The target was homoarginine-6-hydroxylase 2-ODD-C23.2 from Arabidopsis thaliana.

Target sequence: MVIYHRKVVFTYVRAKRFYHFLNIEMVTDFKSLLPVIDISPLLAKCDDFDMAEDAGVVEVVGKLDRACRDVGFFYVIGHGISDDLINKVKEMTHQFFELPYEEKLKIKITPTAGYRGYQRIGVNFTSGKQDMHEAIDCYREFKQGKHGDIGKVLEGPNQWPGNPQEYKDLMEKYIKLCTDLSRNILRGISLALGGSPYEFEGKMLRDPFWVMRIIGYPGVNQENVIGCGAHTDYGLLTLINQDDDKTALQVKNVDGDWIPAIPIPGSFICNIGDMLTILSNGVYQSTLHKVINNSPKYRVCVAFFYETNFEAEVEPLDIFKEKHPRKETSQVAKRVVYGQHLINKVLTTFANLVENS

Starting minibinder sequence: DEAVKRLIEAAEELLKEAEELIKNGDLEEAIKAAEWLLLEVKYLIFYARMLMEQGDLEAARRLLQLATELINLAQEIVDLALKLNPDSEEAKRLLEEVKKLIDRLEQLLEEIKN

Structure prediction before any mutation:
Amino acid sequence: MVIYHRKVVFTYVRAKRFYHFLNIEMVTDFKSLLPVIDISPLLAKCDDFDMAEDAGVVEVVGKLDRACRDVGFFYVIGHGISDDLINKVKEMTHQFFELPYEEKLKIKITPTAGYRGYQRIGVNFTSGKQDMHEAIDCYREFKQGKHGDIGKVLEGPNQWPGNPQEYKDLMEKYIKLCTDLSRNILRGISLALGGSPYEFEGKMLRDPFWVMRIIGYPGVNQENVIGCGAHTDYGLLTLINQDDDKTALQVKNVDGDWIPAIPIPGSFICNIGDMLTILSNGVYQSTLHKVINNSPKYRVCVAFFYETNFEAEVEPLDIFKEKHPRKETSQVAKRVVYGQHLINKVLTTFANLVENS
Amino acid sequence: DEAVKRLIEAAEELLKEAEELIKNGDLEEAIKAAEWLLLEVKYLIFYARMLMEQGDLEAARRLLQLATELINLAQEIVDLALKLNPDSEEAKRLLEEVKKLIDRLEQLLEEIKN
């Protein structure tokens, strides 16, 4: 009886400490929940040349390997990015999306803005179905001419909101921290695959491109509104910073079931993408996920995509081909040119946006 | 063997790229190249240690010699950056990393002799 009352009370409490405790001790079906990984031992040693031998790193690496082999999604805690910064990113994004439509349109996506900027609600489609969200698209900035004719369409600065006034400086700091965090997680993943820490920092990977999508999902009074249709991410690693009081993200597990990614305050949700699938020689598989909105409240999600170098021709890394030889049951081993794929998606997305306006 | 050859070729290519950036006077890009040189040093040290454990001391020595060349160029870049801007926090951070890697490299070279 006492145990039953404690379980009921604990279920209704959303305090960070009690939610984390419930998530760890109340797991009744491991396949229905995402792993929670404290990466602080990895971060403490990730710049040390002896990191591969550290017992704390070895433990984290084992958890990363299990998560990436299974669902390909996990929560990251102990990441060292302050709760204040994580929350300010979401708060300022809420403030921008609350502005009048005409104010948001001042930074709208155009070809002359390098396909960077604001997209209004209802103009994006995934697999032929309308996505009920608005967004700001941001990309790594680069010098004019750096990526030749292919990269020319994305040249130019990001279009940051001027209101709130601090938005640009906040987001540029956040991007730096997410880039560093992603690189350090990838050192753990490299070890998990049996390589050195630095296998994802070779010539075609050490100057990574990045994409950021700053997404607002309007509140709905209906059930099962598609906020974002099912997809896999293209790059190496995604860090998701989302509002912590609503569950809308769903992830497809290895059994083919859609499971909810319940927000954990102060964490990132982290998942692997298609380029990591290729580079790992198919050992890790990118994961289908979608956003289904059932809440009358507005929801913000800031997604950071850590990618390859823009010019990368992506193929399985030789060390992982050697350590994880493939059987003739998959077509994962094809060569892909990252920058060309990105530009094709950007142009296709914009063409669809214009057509459906 | 073939894996060692690929490591050497990659490191030599980076060395040439960094030298070209210095010659062109592009200090900001040269500092970025210094970071990549030090990363490549860590990579070479990792595989040199693995070769030492396997008993292939000649291949390990070749990787450590190449790592020495990369460190020396990185140090030249960092020293130049600090001459031009003594308050550069990035250059100060890289200098500390150079010192740590030099110490580690000297330790490993001494281990091969014994």

All structures and binding effects described here are model predictions, not experimental findings.

For Ala3Arg/Ala10Leu/Tyr47Leu, predicted binding was greatly weakened relative to the starting sequence. In binder helix 2, Tyr47 had rested against target Ser196 and Ile319 and hydrogen-bonded to target Glu199, whereas leucine, shorter and without a hydroxyl, made no lasting contact. In helix 1, Arg3 grazed target Ile319 and Leu10 met target Lys203, but binder Arg6 and Glu13 lost their packing against target Asp318 and Lys203. No single mutation could be assigned the loss.

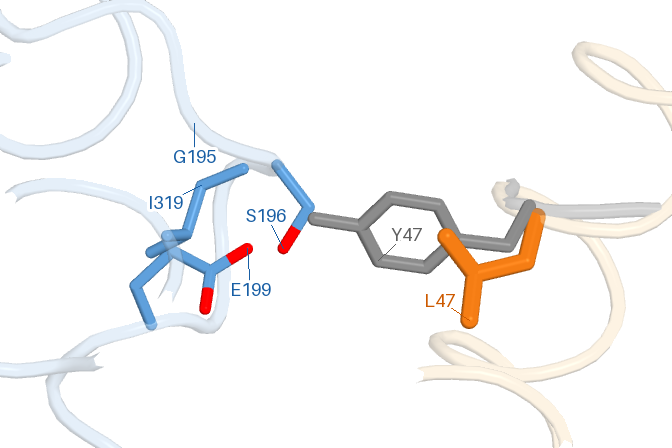
Tyr47Leu, with the old side chain in gray, the new one in orange, and target Gly195, Ser196, Glu199 and Ile319 in blue. Each close-up shows one of several predicted models, with close polar atoms joined by dashes; some don't hold up in repeat predictions, and the text doesn't count them.

In the Ala3Arg/Ala10Trp/Tyr47Leu mutant, interaction with the target was predicted to be strongly disfavoured. Unlike alanine, tryptophan reached target Gly202 and Lys203. However, the same contacts disappeared as before, along with the salt bridge from binder Glu17 to target Arg206.

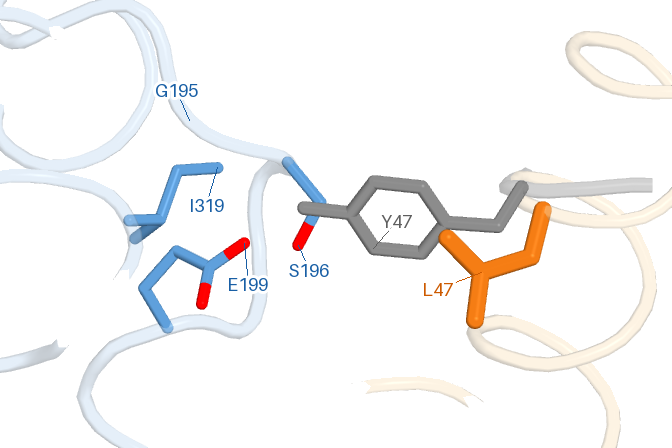
Tyr47Leu beside target Ser196, Glu199 and Ile319.

With Ala3Arg/Ala10Phe/Tyr47Leu, the binder was expected to bind far worse. Phe10 lay against target Lys203 and Arg3 paired with target Glu322, but the contact losses matched those of the tryptophan mutant. A bulky hydrophobic residue at position 10 may have suited this charged surface poorly, although its effect was not separated from those of Arg3 and Leu47. The starting design remained the parent sequence.

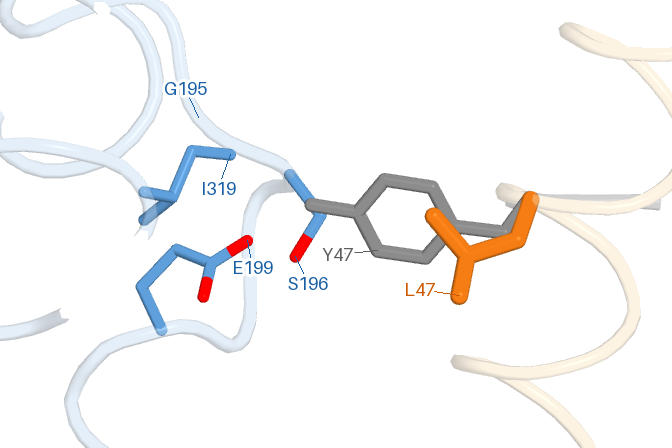
Tyr47Leu with target Gly195, Ser196, Glu199 and Ile319.

Leu39Ile was predicted to be affinity-enhancing, and this mutant became the parent sequence. Both side chains, in helix 2, sat against target Tyr198 and Glu201, so the contacts did not explain the gain. Isoleucine branches closer to the backbone and may have fitted this surface more closely.

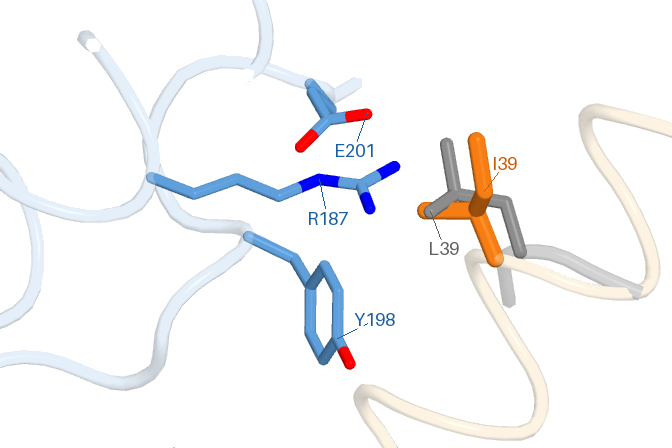
Leu39Ile beside target Arg187, Tyr198 and Glu201.

For Ala3Arg/Ala30Leu/Ile39Leu/Tyr47Glu/Leu101Ala, computed binding was slightly improved relative to the parent sequence. Arg3 gained a salt bridge to target Glu199 and contact with target Ile319. Glu47 gave up the tyrosine's contacts and placed a negative charge near that same glutamate. Target Phe49, only brushed by binder Leu101 in helix 4, now lay against binder Ala101, Lys42 and Ile45, suggesting that the smaller residue made room for its ring. Leu30 had no stable target contact, and Leu39 kept the isoleucine's partners. All five mutations were carried forward, with their individual effects unresolved.

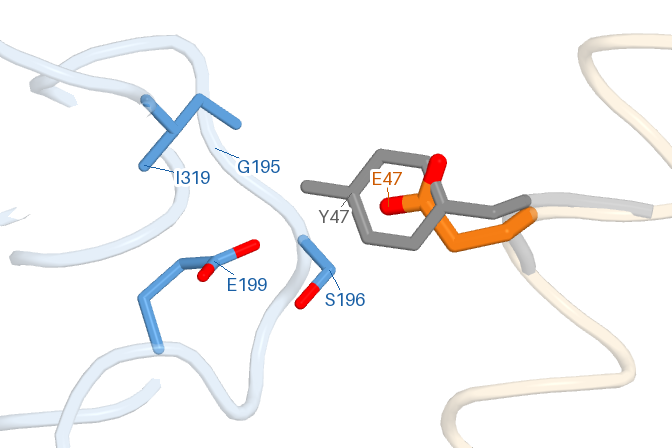
Tyr47Glu beside target Ser196, Glu199 and Ile319.

In the Glu19Lys mutant, the modelled interaction was essentially unaffected. Neither side chain engaged the target from this helix 1 position, which probably explained why reversing the charge mattered little. The parent sequence was retained.

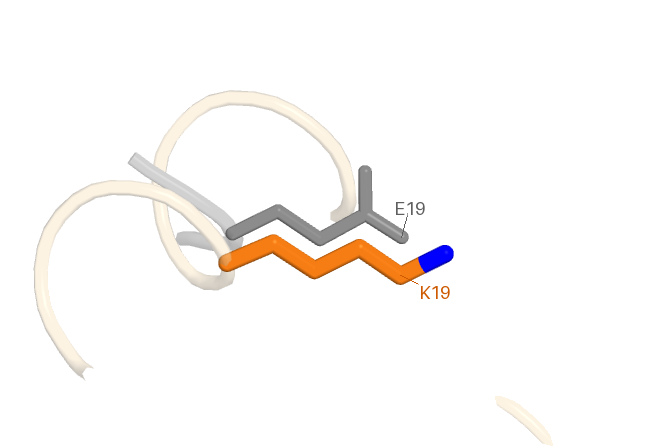
Glu19Lys, with no target residue near enough to be drawn.

With Lys5Glu/Ile45Phe/Val78Ile, the binder was expected to bind about equally well. Positions 5 and 78, in helices 1 and 3, stayed out of contact, while Phe45 replaced isoleucine against target Phe49. Binder Lys100 also reached that ring, and binder Trp36 hydrogen-bonded to the backbone of target Arg206. These gains may have been offset as binder Arg6 lost its packing with target Asp318 and its salt bridge to target Glu322. The mutations were not kept.

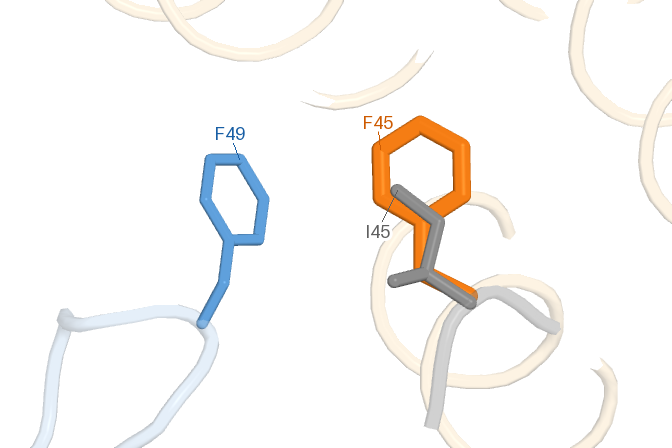
Ile45Phe beside target Phe49.

Glu9Gln/Ala10Arg/Leu80Ala was predicted to be affinity-neutral and was not adopted. Of the new residues, only Arg10 reached the target, skimming Gly202. Binder Glu17 and Glu28 gained salt bridges to target Lys203 and Lys143, while binder Arg6 parted from target Asp318 and binder Glu13 lost its packing with target Lys203. Similar helix 1 losses had occurred in the first three mutants, so these alone were unlikely to explain those large declines.

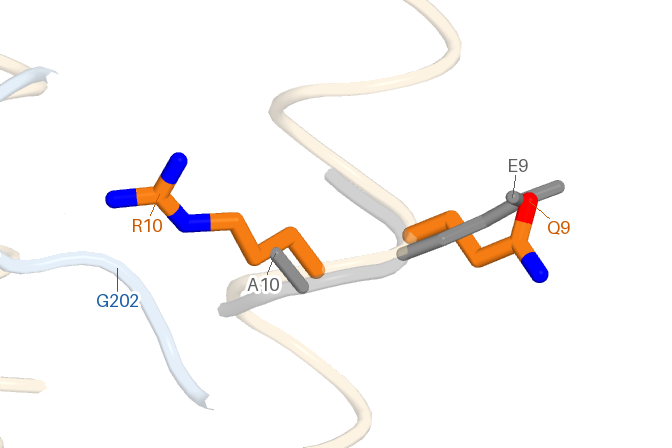
Glu9Gln/Ala10Arg with target Gly202.

For Val4Leu/Leu39Ile/Ile45Phe, predicted binding was improved, and the mutant became the parent sequence. Leu4 in helix 1 made no persistent contact, Ile39 still rested on target Tyr198 and Glu201, and Phe45 met target Phe49. Binder Lys100 gained contact with that ring as binder Ala101 lost it, and the hydrogen bond from binder Trp36 to the target Arg206 backbone appeared again. Ile39 was a plausible contributor because it had helped on its own, but the three effects were not separated here.

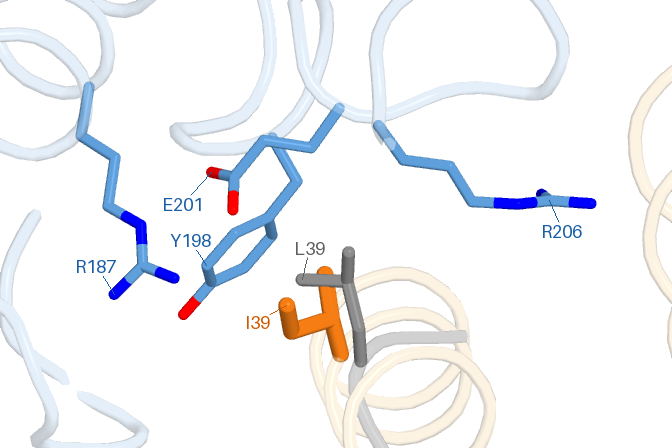
Leu39Ile among target Arg187, Tyr198, Glu201 and Arg206.

In the Lys5Glu/Leu27Tyr/Ala33Met mutant, the computed interaction was largely unaffected. None of these positions in helices 1 and 2 held a target contact before or after. Elsewhere, binder Arg3 paired with target Glu199 and binder Leu14 met target Arg206, while salt bridges from binder Arg6 and Glu17 to target Glu322 and Arg206 were lost. The parent sequence stood.

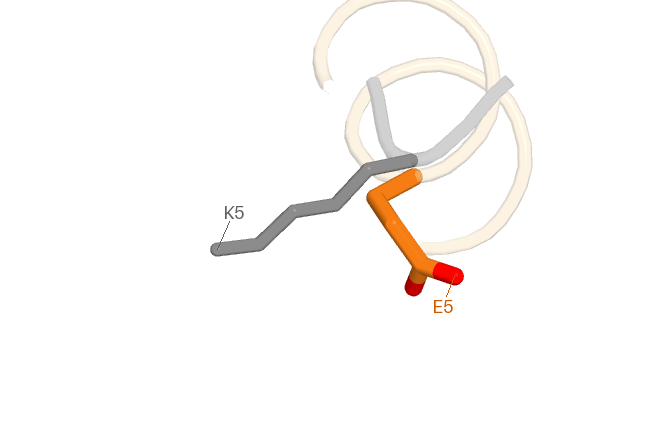
Lys5Glu, with no target residue within drawing range.

With Glu9Arg/Glu47Tyr, the binder was expected to bind about as well as the parent sequence, which was retained. Arg9 did not engage the target. Restoring Tyr47 removed the like-charge pairing with target Glu199 and recovered hydrogen bonds to that residue and to the target Ser196 backbone. These apparently favourable contacts brought no clear benefit, suggesting that the tyrosine was dispensable in this background.

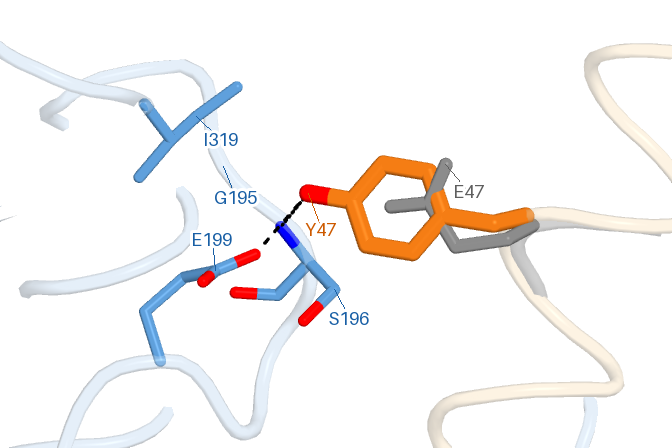
Glu47Tyr beside target Ser196, Glu199 and Ile319.

Ala10Arg/Glu47Tyr was modelled as affinity-neutral and was not carried forward. Tyr47 again recovered its hydrogen bonds. Where alanine had made no contact, Arg10 lay against target Gly202 and hydrogen-bonded to the backbone of target Tyr198 and Glu201. It also brought positive charge near target Arg206, which exchanged binder Glu17 for binder Glu40 as its salt-bridge partner. Gains and costs may have balanced.

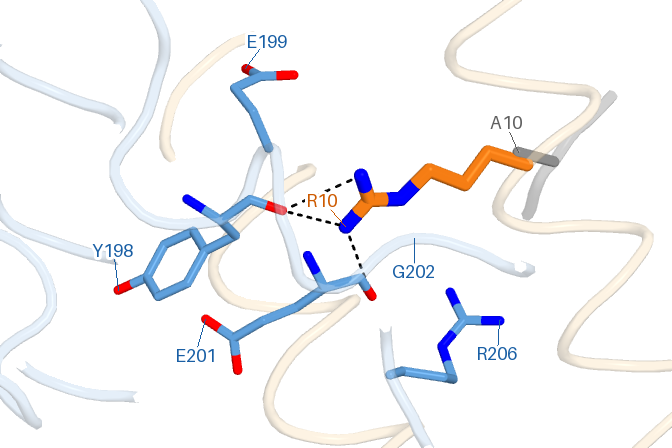
Ala10Arg among target Tyr198, Glu201, Gly202 and Arg206.

For Ala10Arg/Glu40Asp, predicted binding was about unchanged, and the parent sequence was kept. Arg10 made the same backbone hydrogen bonds, and Asp40 in helix 2 came into marginal contact with target Arg206. Binder Glu53 gained a salt bridge to target Lys16, while binder Arg6 lost its bridge to target Asp318. Added polar contacts at position 10 again came without a net gain.

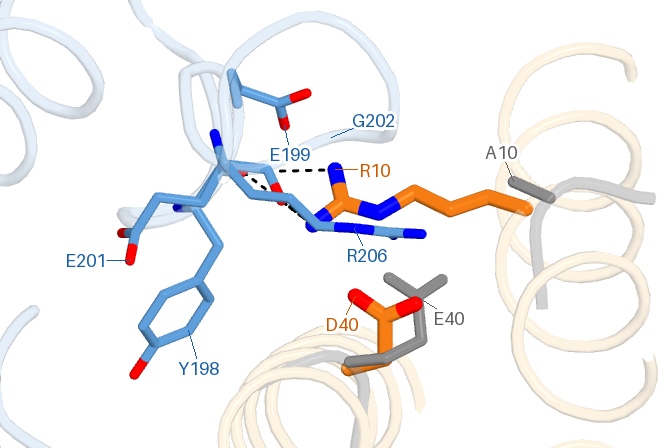
Ala10Arg/Glu40Asp with target Tyr198, Glu201, Gly202 and Arg206.

In the Tyr43Met mutant, interaction with the target was predicted to be essentially unaffected. In helix 2, Tyr43 had covered target Ser196, Tyr198 and Glu199 and hydrogen-bonded to the last of these. Methionine lay against target Tyr198 and Glu201, while binder Ile39 lost contact with that tyrosine. New salt bridges from binder Arg3 and Glu40 to target Glu199 and Arg206 may have compensated. The mutation was not kept.

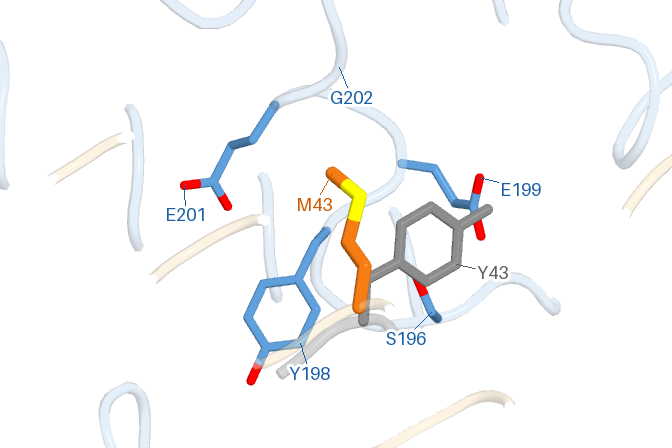
Tyr43Met beside target Ser196, Tyr198, Glu199 and Glu201.

The best design overall carried Ala3Arg/Val4Leu/Ala30Leu/Leu39Ile/Ile45Phe/Tyr47Glu/Leu101Ala. It was predicted to bind far better than the starting design, with a confidently modelled interface.

Final sequence: DERLKRLIEAAEELLKEAEELIKNGDLEELIKAAEWLLIEVKYLFFEARMLMEQGDLEAARRLLQLATELINLAQEIVDLALKLNPDSEEAKRLLEEVKKAIDRLEQLLEEIKN

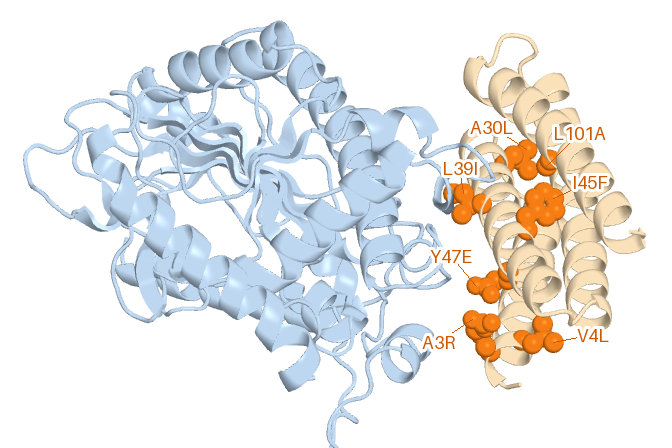
The final complex, with the target in pale blue, the binder in pale orange, and side chains that differ from the start as orange spheres.

Overall, the predictions favoured a binder that laid hydrophobic and aromatic side chains from helix 2 across target Ser196 to Asp207, using Trp36, Ile39, Tyr43 and Phe46. Isoleucine over leucine at position 39 was the only gain isolated by a single mutation, and methionine was tolerated at 43. The favoured designs also surrounded target Phe49, ultimately with binder Lys42, Phe45, Lys100 and Arg104, alongside a small residue at 101. Complementary charges bordered these patches, though they were not tested by mutation. Binder Arg6 paired with target Asp318 and Glu322, binder Glu13 and Glu17 with target Lys203 and Arg206, binder Asp26 and Glu29 with target Lys143, binder Lys32 with target Asp207, and binder Arg49 with target Asp50 and Glu53.

Binder position 10 accepted alanine or arginine, and position 47 glutamate or tyrosine. Extra hydrogen bonds at these sites offered little predicted benefit, as did mutants altered only away from the interface. The combination to avoid was a bulky hydrophobic residue at position 10 with leucine at 47, which was strongly disfavoured each time it appeared, always in the company of Arg3.